User: My target is a metal-dependent hydrolase from Armatimonadota, possibly one domain of it: MMVSVHAAVGAGVGARAKRPGAALAAGVISHLLCDLAPHRDYALPIEAPLALAVFLYLVGRYGPRSPQFWGAVGAVLPDAENALVIAGAFPQEKTIFPTHNEAAPWFLGHGRKVRSPLPQIILAALALWLAEKGRAM

The starting design is an 80-residue minibinder: DKIVDIIVKLSFIFVKKTMKIIKKREDDDDDDDEEKREYYKIAKFILKANLIALKEILKRYDNEDAKKLIKMIKIILKKI

This is the structural model for those sequences.
Amino acid sequence: MMVSVHAAVGAGVGARAKRPGAALAAGVISHLLCDLAPHRDYALPIEAPLALAVFLYLVGRYGPRSPQFWGAVGAVLPDAENALVIAGAFPQEKTIFPTHNEAAPWFLGHGRKVRSPLPQIILAALALWLAEKGRAM
Amino acid sequence: DKIVDIIVKLSFIFVKKTMKIIKKREDDDDDDDEEKREYYKIAKFILKANLIALKEILKRYDNEDAKKLIKMIKIILKKI
């Protein structure tokens, strides 16, 4: 799933946590679930600025210590190993996240690709709405 | 403050890269009109998303780079 959508979903689920560590953990778990859903991915020049926009929004709206921000951080962390693989700094066969390494005995699968980004946009909007509702709590 | 400054600077870099990609596609005669329209739609969405986010940043932080980037994004959006 797009990194920006992972960040949004992480913010939504993380908003329910009482502490930054719990928000981070919820975000990591949300990454797994989102990777299993059908989705569309874009190239890095498109995904990076969208992800940064989500993080800017979360920092501006909730602050860098908010559970929304830390949930988003957790949600994008599993992609760090993929980023290192793309950069040539890390071998693909050593990736450990359950949706990233088809050769691993713990591989759970990965969502199929679809053409429309609309389901991801709707999911991100709902997740950010949930992040705002968590602030009011 | 340090996290905000880093994210704003990264956003500035990637907005510039997005604009370079758009300009490269305009110069490529091999691209069809449908692909060019999709790139403009994506670029517009990216710019609008960053504009919204930077306005939120300014509600909490007084950041000069964020103000400059907002102005740059508004100018670009008028052109496309």
């Amino acid at each position: 799933m797009m990194v920006s959508v992972h960040a949004a979903v992480g913010a939504g689920v993380g908003a329910r946590a009482k502490r930054p560590g719990a928000a981070l953990a919820a975000g990591v778990i949300s990454h797994l679930l989102c990777d299993l859903a059908p989705h569309r991915d874009y190239a890095l020049p498109i995904e990076a600025p969208l992800a940064l926009a989500v993080f800017l929004y979360l920092v501006g709206r909730y602050g860098p210590r908010s559970p929304q921000f830390w949930g988003a951080v957790g949600a994008v962390l599993p992609d760090a190993e993929n980023a290192l693989v793309i950069a040539g700094a890390f071998p693909q066969e050593k990736t450990i996240f359950p949706t990233h390494n088809e050769a691993a005995p713990w591989f759970l699968g990965h969502g199929r690709k679809v053409r429309s980004p609309l389901p991801q946009i709707i999911l991100a909007a709902l997740a950010l709405w949930l992040a705002e509702k968590g602030r009011a709590m | 403050d340090k996290i905000v400054d880093i994210i704003v600077k990264l956003s500035f870099i990637f907005v510039k890269k997005t604009m370079k990609i758009i300009k490269k596609r305009e110069d490529d005669d091999d691209d069809d009109d449908e692909e060019k329209r999709e790139y403009y739609k994506i670029a517009k969405f990216i710019l609008k998303a960053n504009l919204i986010a930077l306005k939120e940043i300014l509600k909490r932080y007084d950041n000069e780079d964020a103000k400059k980037l907002i102005k740059m994004i508004k100018i670009i959006l008028k052109k496309i």

How does it sit?

Model: Two binder helices cover a largely hydrophobic, helical stretch of the target. On the first, Ile7, Leu10 and Phe14 together meet target Ala48, Pro49, Leu52 and Leu56. The second runs from target Ile46 to Gly63, adding polar contacts through its Asn50, Glu56 and Arg60. All structures and binding effects here are predictions, not measurements.

User: With that as the reference, what do I7V, A53S and Y61R do?

Model: Predicted affinity falls. In the reference, binder Ile7 meets target Leu56, binder Ala53 nestles against target Ala53, Leu56 and Tyr57, and binder Tyr61 touches target Val59. The swaps may weaken this hydrophobic packing, but the mutant cannot be placed reliably.

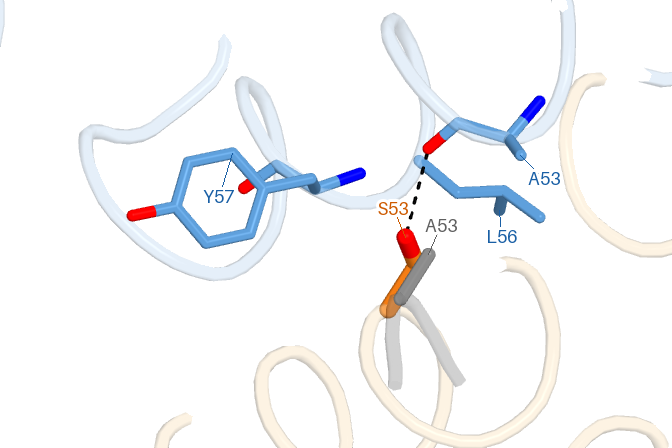
A53S beside target Ala53, Leu56 and Tyr57, with the old side chain gray, the new orange and the target's residues blue. In every panel, a dashed line is a polar contact in that particular model; some don't hold up in repeat predictions, and the text doesn't count them.

User: What about F14I, N50M and R60H?

Model: Predicted affinity falls here too, and the binding mode is uncertain. Binder Phe14 loses its ring, while Asn50 and Arg60, both hydrogen-bonded to target backbone, are replaced. Any of these could matter.

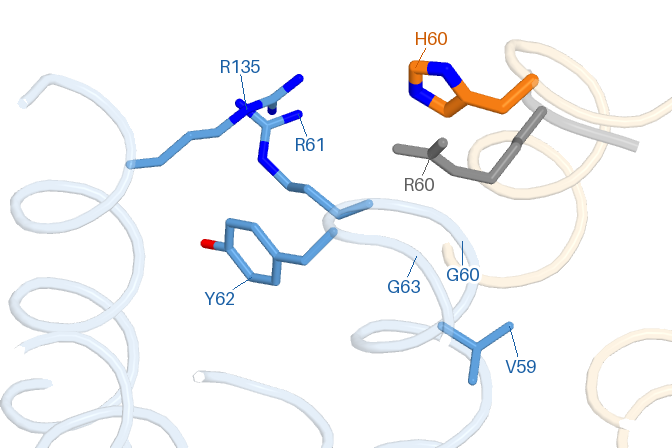
R60H with target Val59 through Gly63 and Arg135.

User: And R60M alone?

Model: It lowers predicted affinity. Binder Arg60 hydrogen-bonds to the backbone of target Val59, Gly60 and Arg61. Methionine's side chain cannot donate such bonds, a plausible cause, though the mutant's placement is unclear.

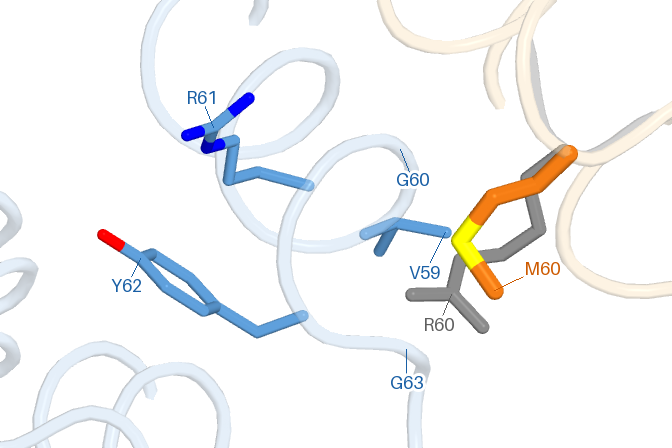
R60M with target Val59 through Gly63.

User: How does A53E with E56R fare?

Model: Computed affinity drops, with no dependable structure. One swap puts charge into binder Ala53's hydrophobic surroundings; the other removes binder Glu56's salt bridge to target Arg61.

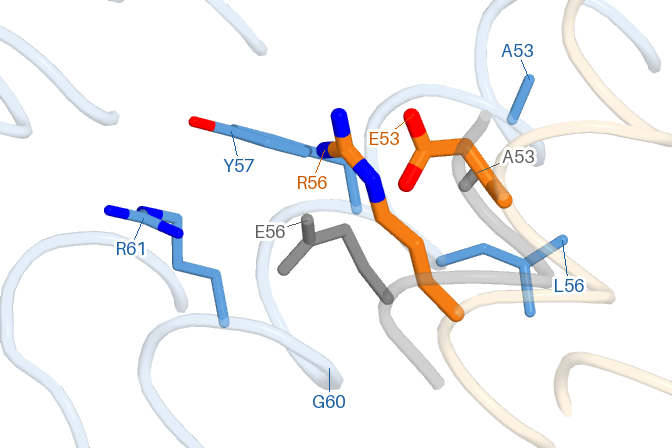
A53E and E56R near target Ala53, Leu56, Tyr57 and Arg61.

User: What if only E56R is made?

Model: Predicted affinity still falls. The new contacts are uncertain, but a positive side chain near target Arg61 probably turns attraction into repulsion.

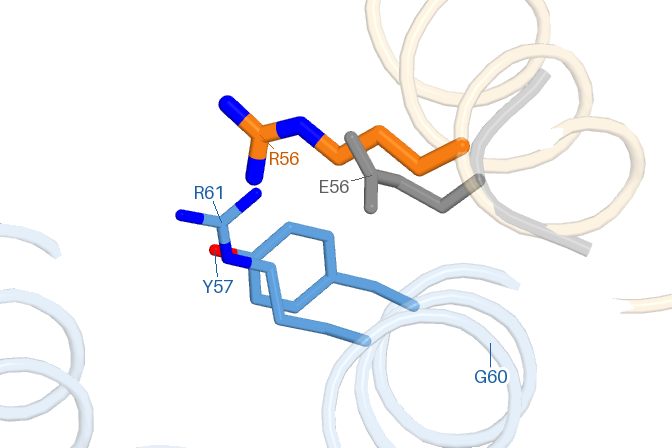
E56R overlaid on the reference pose, near target Tyr57, Gly60 and Arg61.

User: And A53P?

Model: The mutant loses predicted affinity and has no clear docking position. Proline lacks a backbone amide hydrogen and may distort the binder's second helix where it meets target Leu56 and Tyr57.

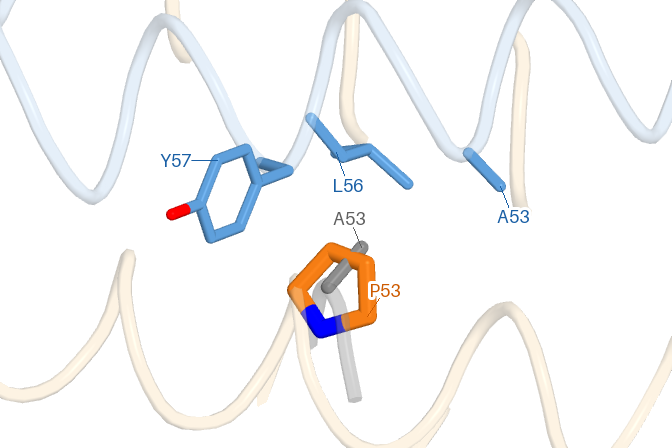
A53P facing target Ala53, Leu56 and Tyr57.

User: What does I57L do?

Model: Predicted affinity rises, and this becomes the reference. Binder Ile57 touches target Leu56, Val59 and Gly60, whereas leucine keeps only Val59. However, binder Glu56 gains packing against target Arg61, and binder Arg60 against target Gly60. Leucine's different branching may let these neighbours settle closer.

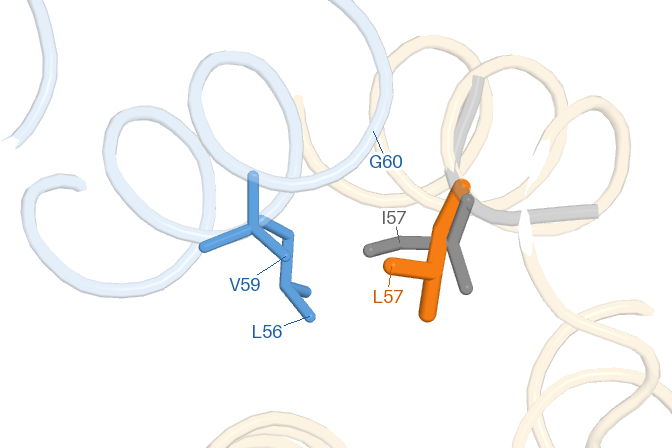
I57L beside target Leu56, Val59 and Gly60.

User: What about adding S11A and F14Y?

Model: Predicted affinity holds steady, so neither is kept. Binder position 11 still only grazes target Leu52 and Leu56, and tyrosine covers target Ala48, Pro49 and Leu52 as phenylalanine does.

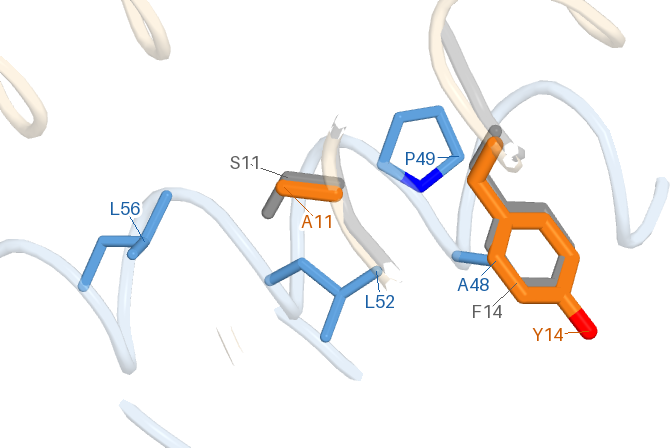
F14Y and S11A with target Ala48, Pro49, Leu52 and Leu56.

User: And A53I, E56S and L57F?

Model: Predicted affinity falls sharply. Larger side chains at binder positions 53 and 57 may crowd the target helix, and serine cannot keep the salt bridge to target Arg61. No trustworthy structure tests either idea.

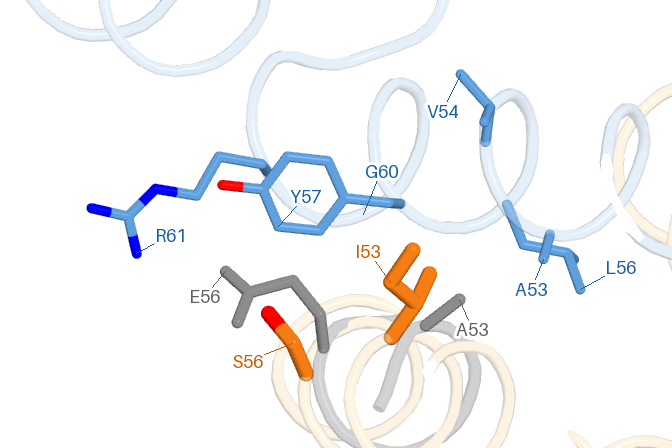
A53I and E56S overlaid on the reference pose, near target Ala53, Leu56, Tyr57 and Arg61.

User: How about S11A with R60K?

Model: There is a large fall in predicted affinity, and the pose is unresolved. Lysine keeps the charge but may not reproduce binder Arg60's spread of hydrogen bonds to target backbone. That fits the methionine and histidine mutants, although R60K is not isolated here.

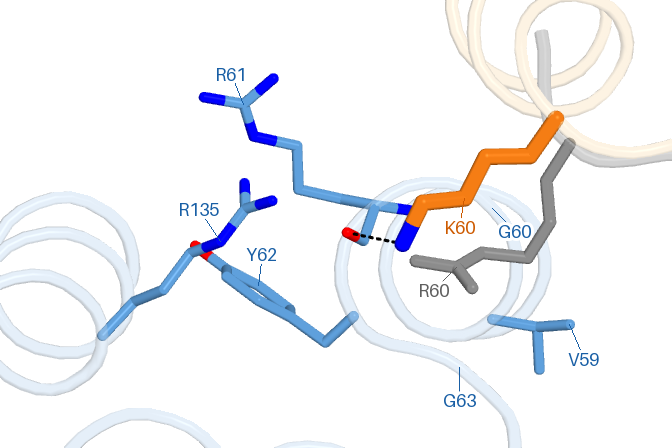
R60K with target Val59 through Gly63 and Arg135.

User: What happens with D1S and F14Y?

Model: Predicted affinity rises greatly, making this the reference. Binder position 1 has no lasting target contact either way, and Tyr14 retains target Ala48, Pro49 and Leu52. The contacts do not explain the gain, and neither swap is tested alone.

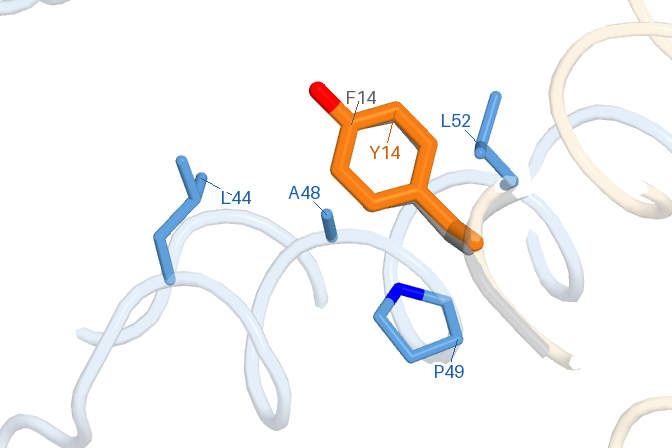
F14Y beside target Leu44, Ala48, Pro49 and Leu52.

User: And I7L, I22V and A49P?

Model: Modelled affinity drops steeply, with no reliable placement. In the reference, binder Ile7 rests on target Phe55 and Leu56, while binder Ile22 and Ala49 have little or no target contact. Proline may disrupt the second helix, though reshaping position 7 could also cost packing.

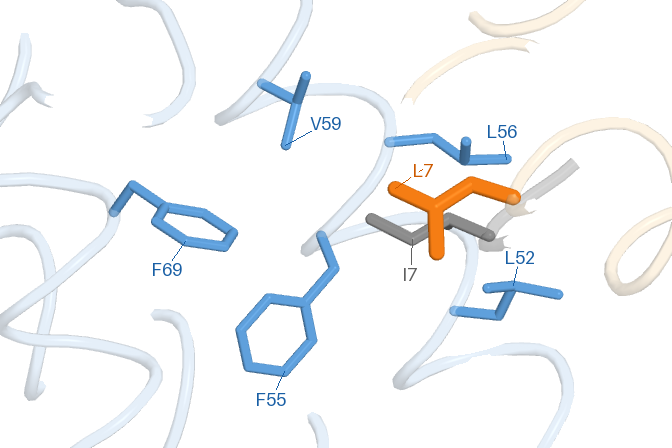
I7L among target Leu52, Phe55, Leu56, Val59 and Phe69.

User: What do Y14Q, L54A and E56S do?

Model: Predicted affinity is about unchanged, and the reference stays. Binder Gln14 keeps tyrosine's partners, Ala54 only brushes target Leu56, and binder Ser56 gives up the salt bridge. Binder Arg60 also loses hydrogen bonds to target Val59 and Gly60. New packing may compensate: binder Ile3 reaches target Pro64 and Phe69, and binder Ile7 reaches target Val59. Binder Lys59 also no longer sits near the like-charged target Arg61.

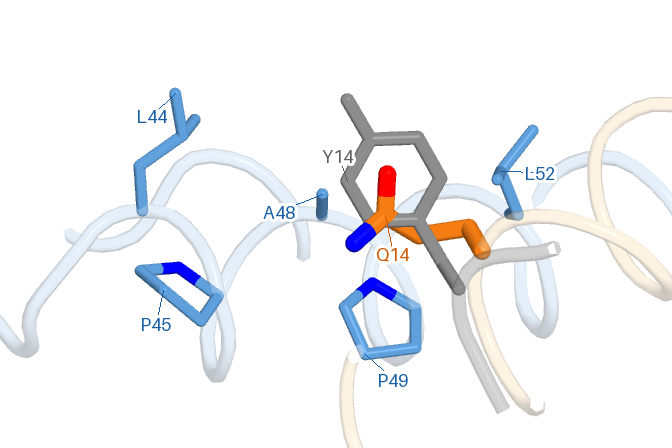
Y14Q with target Leu44, Pro45, Ala48, Pro49 and Leu52.

User: And S11R?

Model: Predicted affinity falls a long way. Arginine reaches target Pro49 and Leu56, but binder Thr18 and Asn50 lose their hydrogen bonds to target backbone, and binder Leu54 leaves target Leu56. The bulkier side chain seems to displace its neighbours.

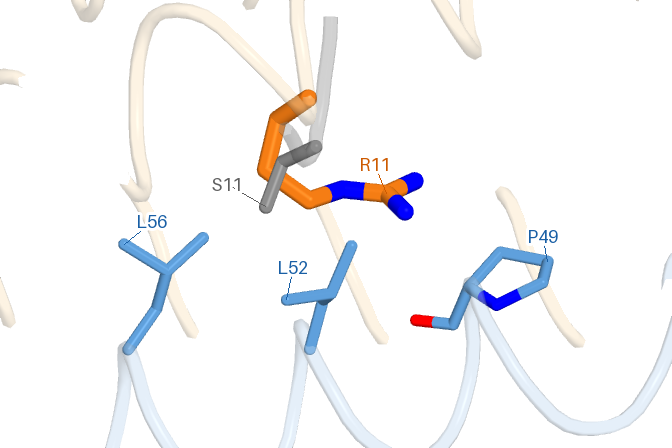
S11R beside target Pro49, Leu52 and Leu56.

User: How do S11A, D32S and Y40F fare?

Model: They raise predicted affinity, and all three enter the reference. Binder Ala11 now sits against target Leu56, and binder Val4 meets target Val59, though binder Thr18 loses its bond to target Pro45. Binder positions 32 and 40 make no persistent contact. Alanine plausibly suits this hydrophobic spot, but earlier mutants containing it bring no gain, so the credit is uncertain.

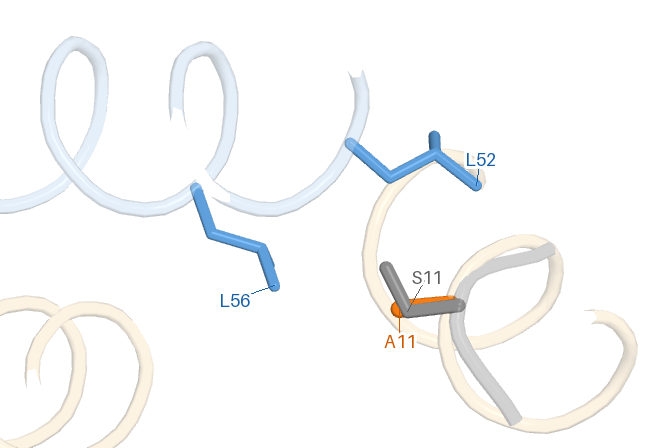
S11A with target Leu52 and Leu56.

User: What about L10M with F45V?

Model: Computed affinity falls heavily. Binder Met10 still meets target Leu52, but binder Val45 loses phenylalanine's contact with target Leu50. The shorter reach is the likelier cause, though the swaps are not separated.

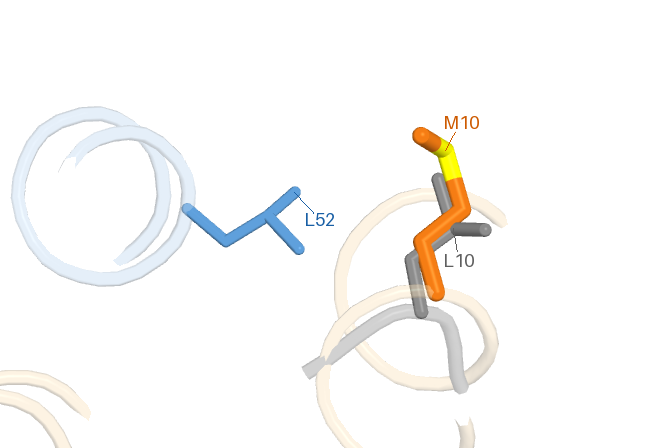
L10M beside target Leu52.

User: And F45R, I46V and E56Y?

Model: Predicted affinity falls. Binder Arg45 loses target Leu50, while binder Val46 keeps target Ile46, Pro49 and Leu50. Binder Tyr56 lies against target Tyr57, Gly60 and Arg61 without a salt bridge. Binder Thr18 regains its hydrogen bond, but binder Val4 and Ala53 lose contacts, so several changes may contribute.

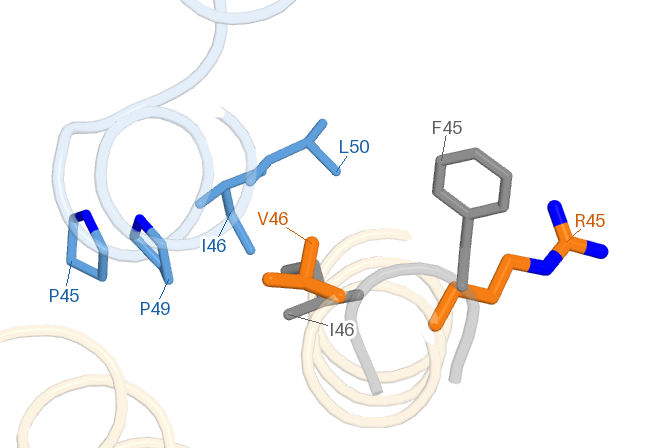
I46V and F45R near target Pro45, Ile46, Pro49 and Leu50.

User: Which design is best overall?

Model: The reference carrying D1S, S11A, F14Y, D32S, Y40F and I57L, with a confidently modelled interface and predicted affinity far above the start: SKIVDIIVKLAFIYVKKTMKIIKKREDDDDDSDEEKREYFKIAKFILKANLIALKELLKRYDNEDAKKLIKMIKIILKKI

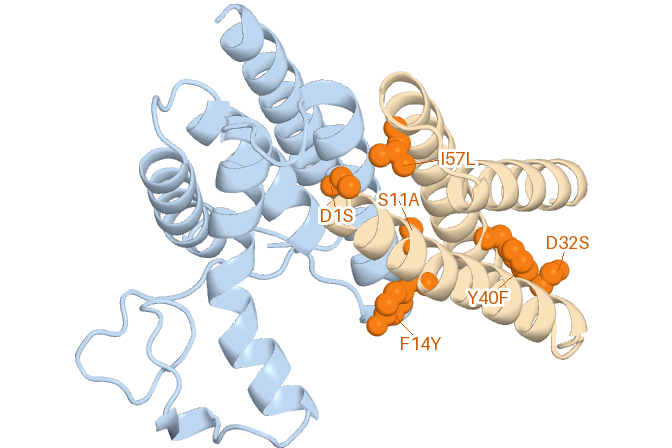
The final complex, with the target pale blue, the binder pale orange and side chains that differ from the start as orange spheres.

User: What does this target want from a binder?

Model: The predictions favor hydrophobic cover along the target helix, with polar contacts at its end. On the binder's first helix, that means aliphatic residues at 3, 4, 7 and 10, a small one at 11, and a side chain at 14 spanning target Ala48, Pro49 and Leu52, as tyrosine does.

On the second, they favor phenylalanine at 45, aliphatic packing at 42 and 46, alanine at 53 and leucine at 57, with Asn50 and Arg60 bonding to target backbone. Binder Glu56 pairs with target Arg61, although one combined mutant loses that bridge at no net predicted cost.

They disfavor bulk at binder position 11, positive charge at 56, proline within the second helix and replacing Arg60. Mutants that enlarge position 53 or replace Phe45 also fare worse, though always alongside other swaps.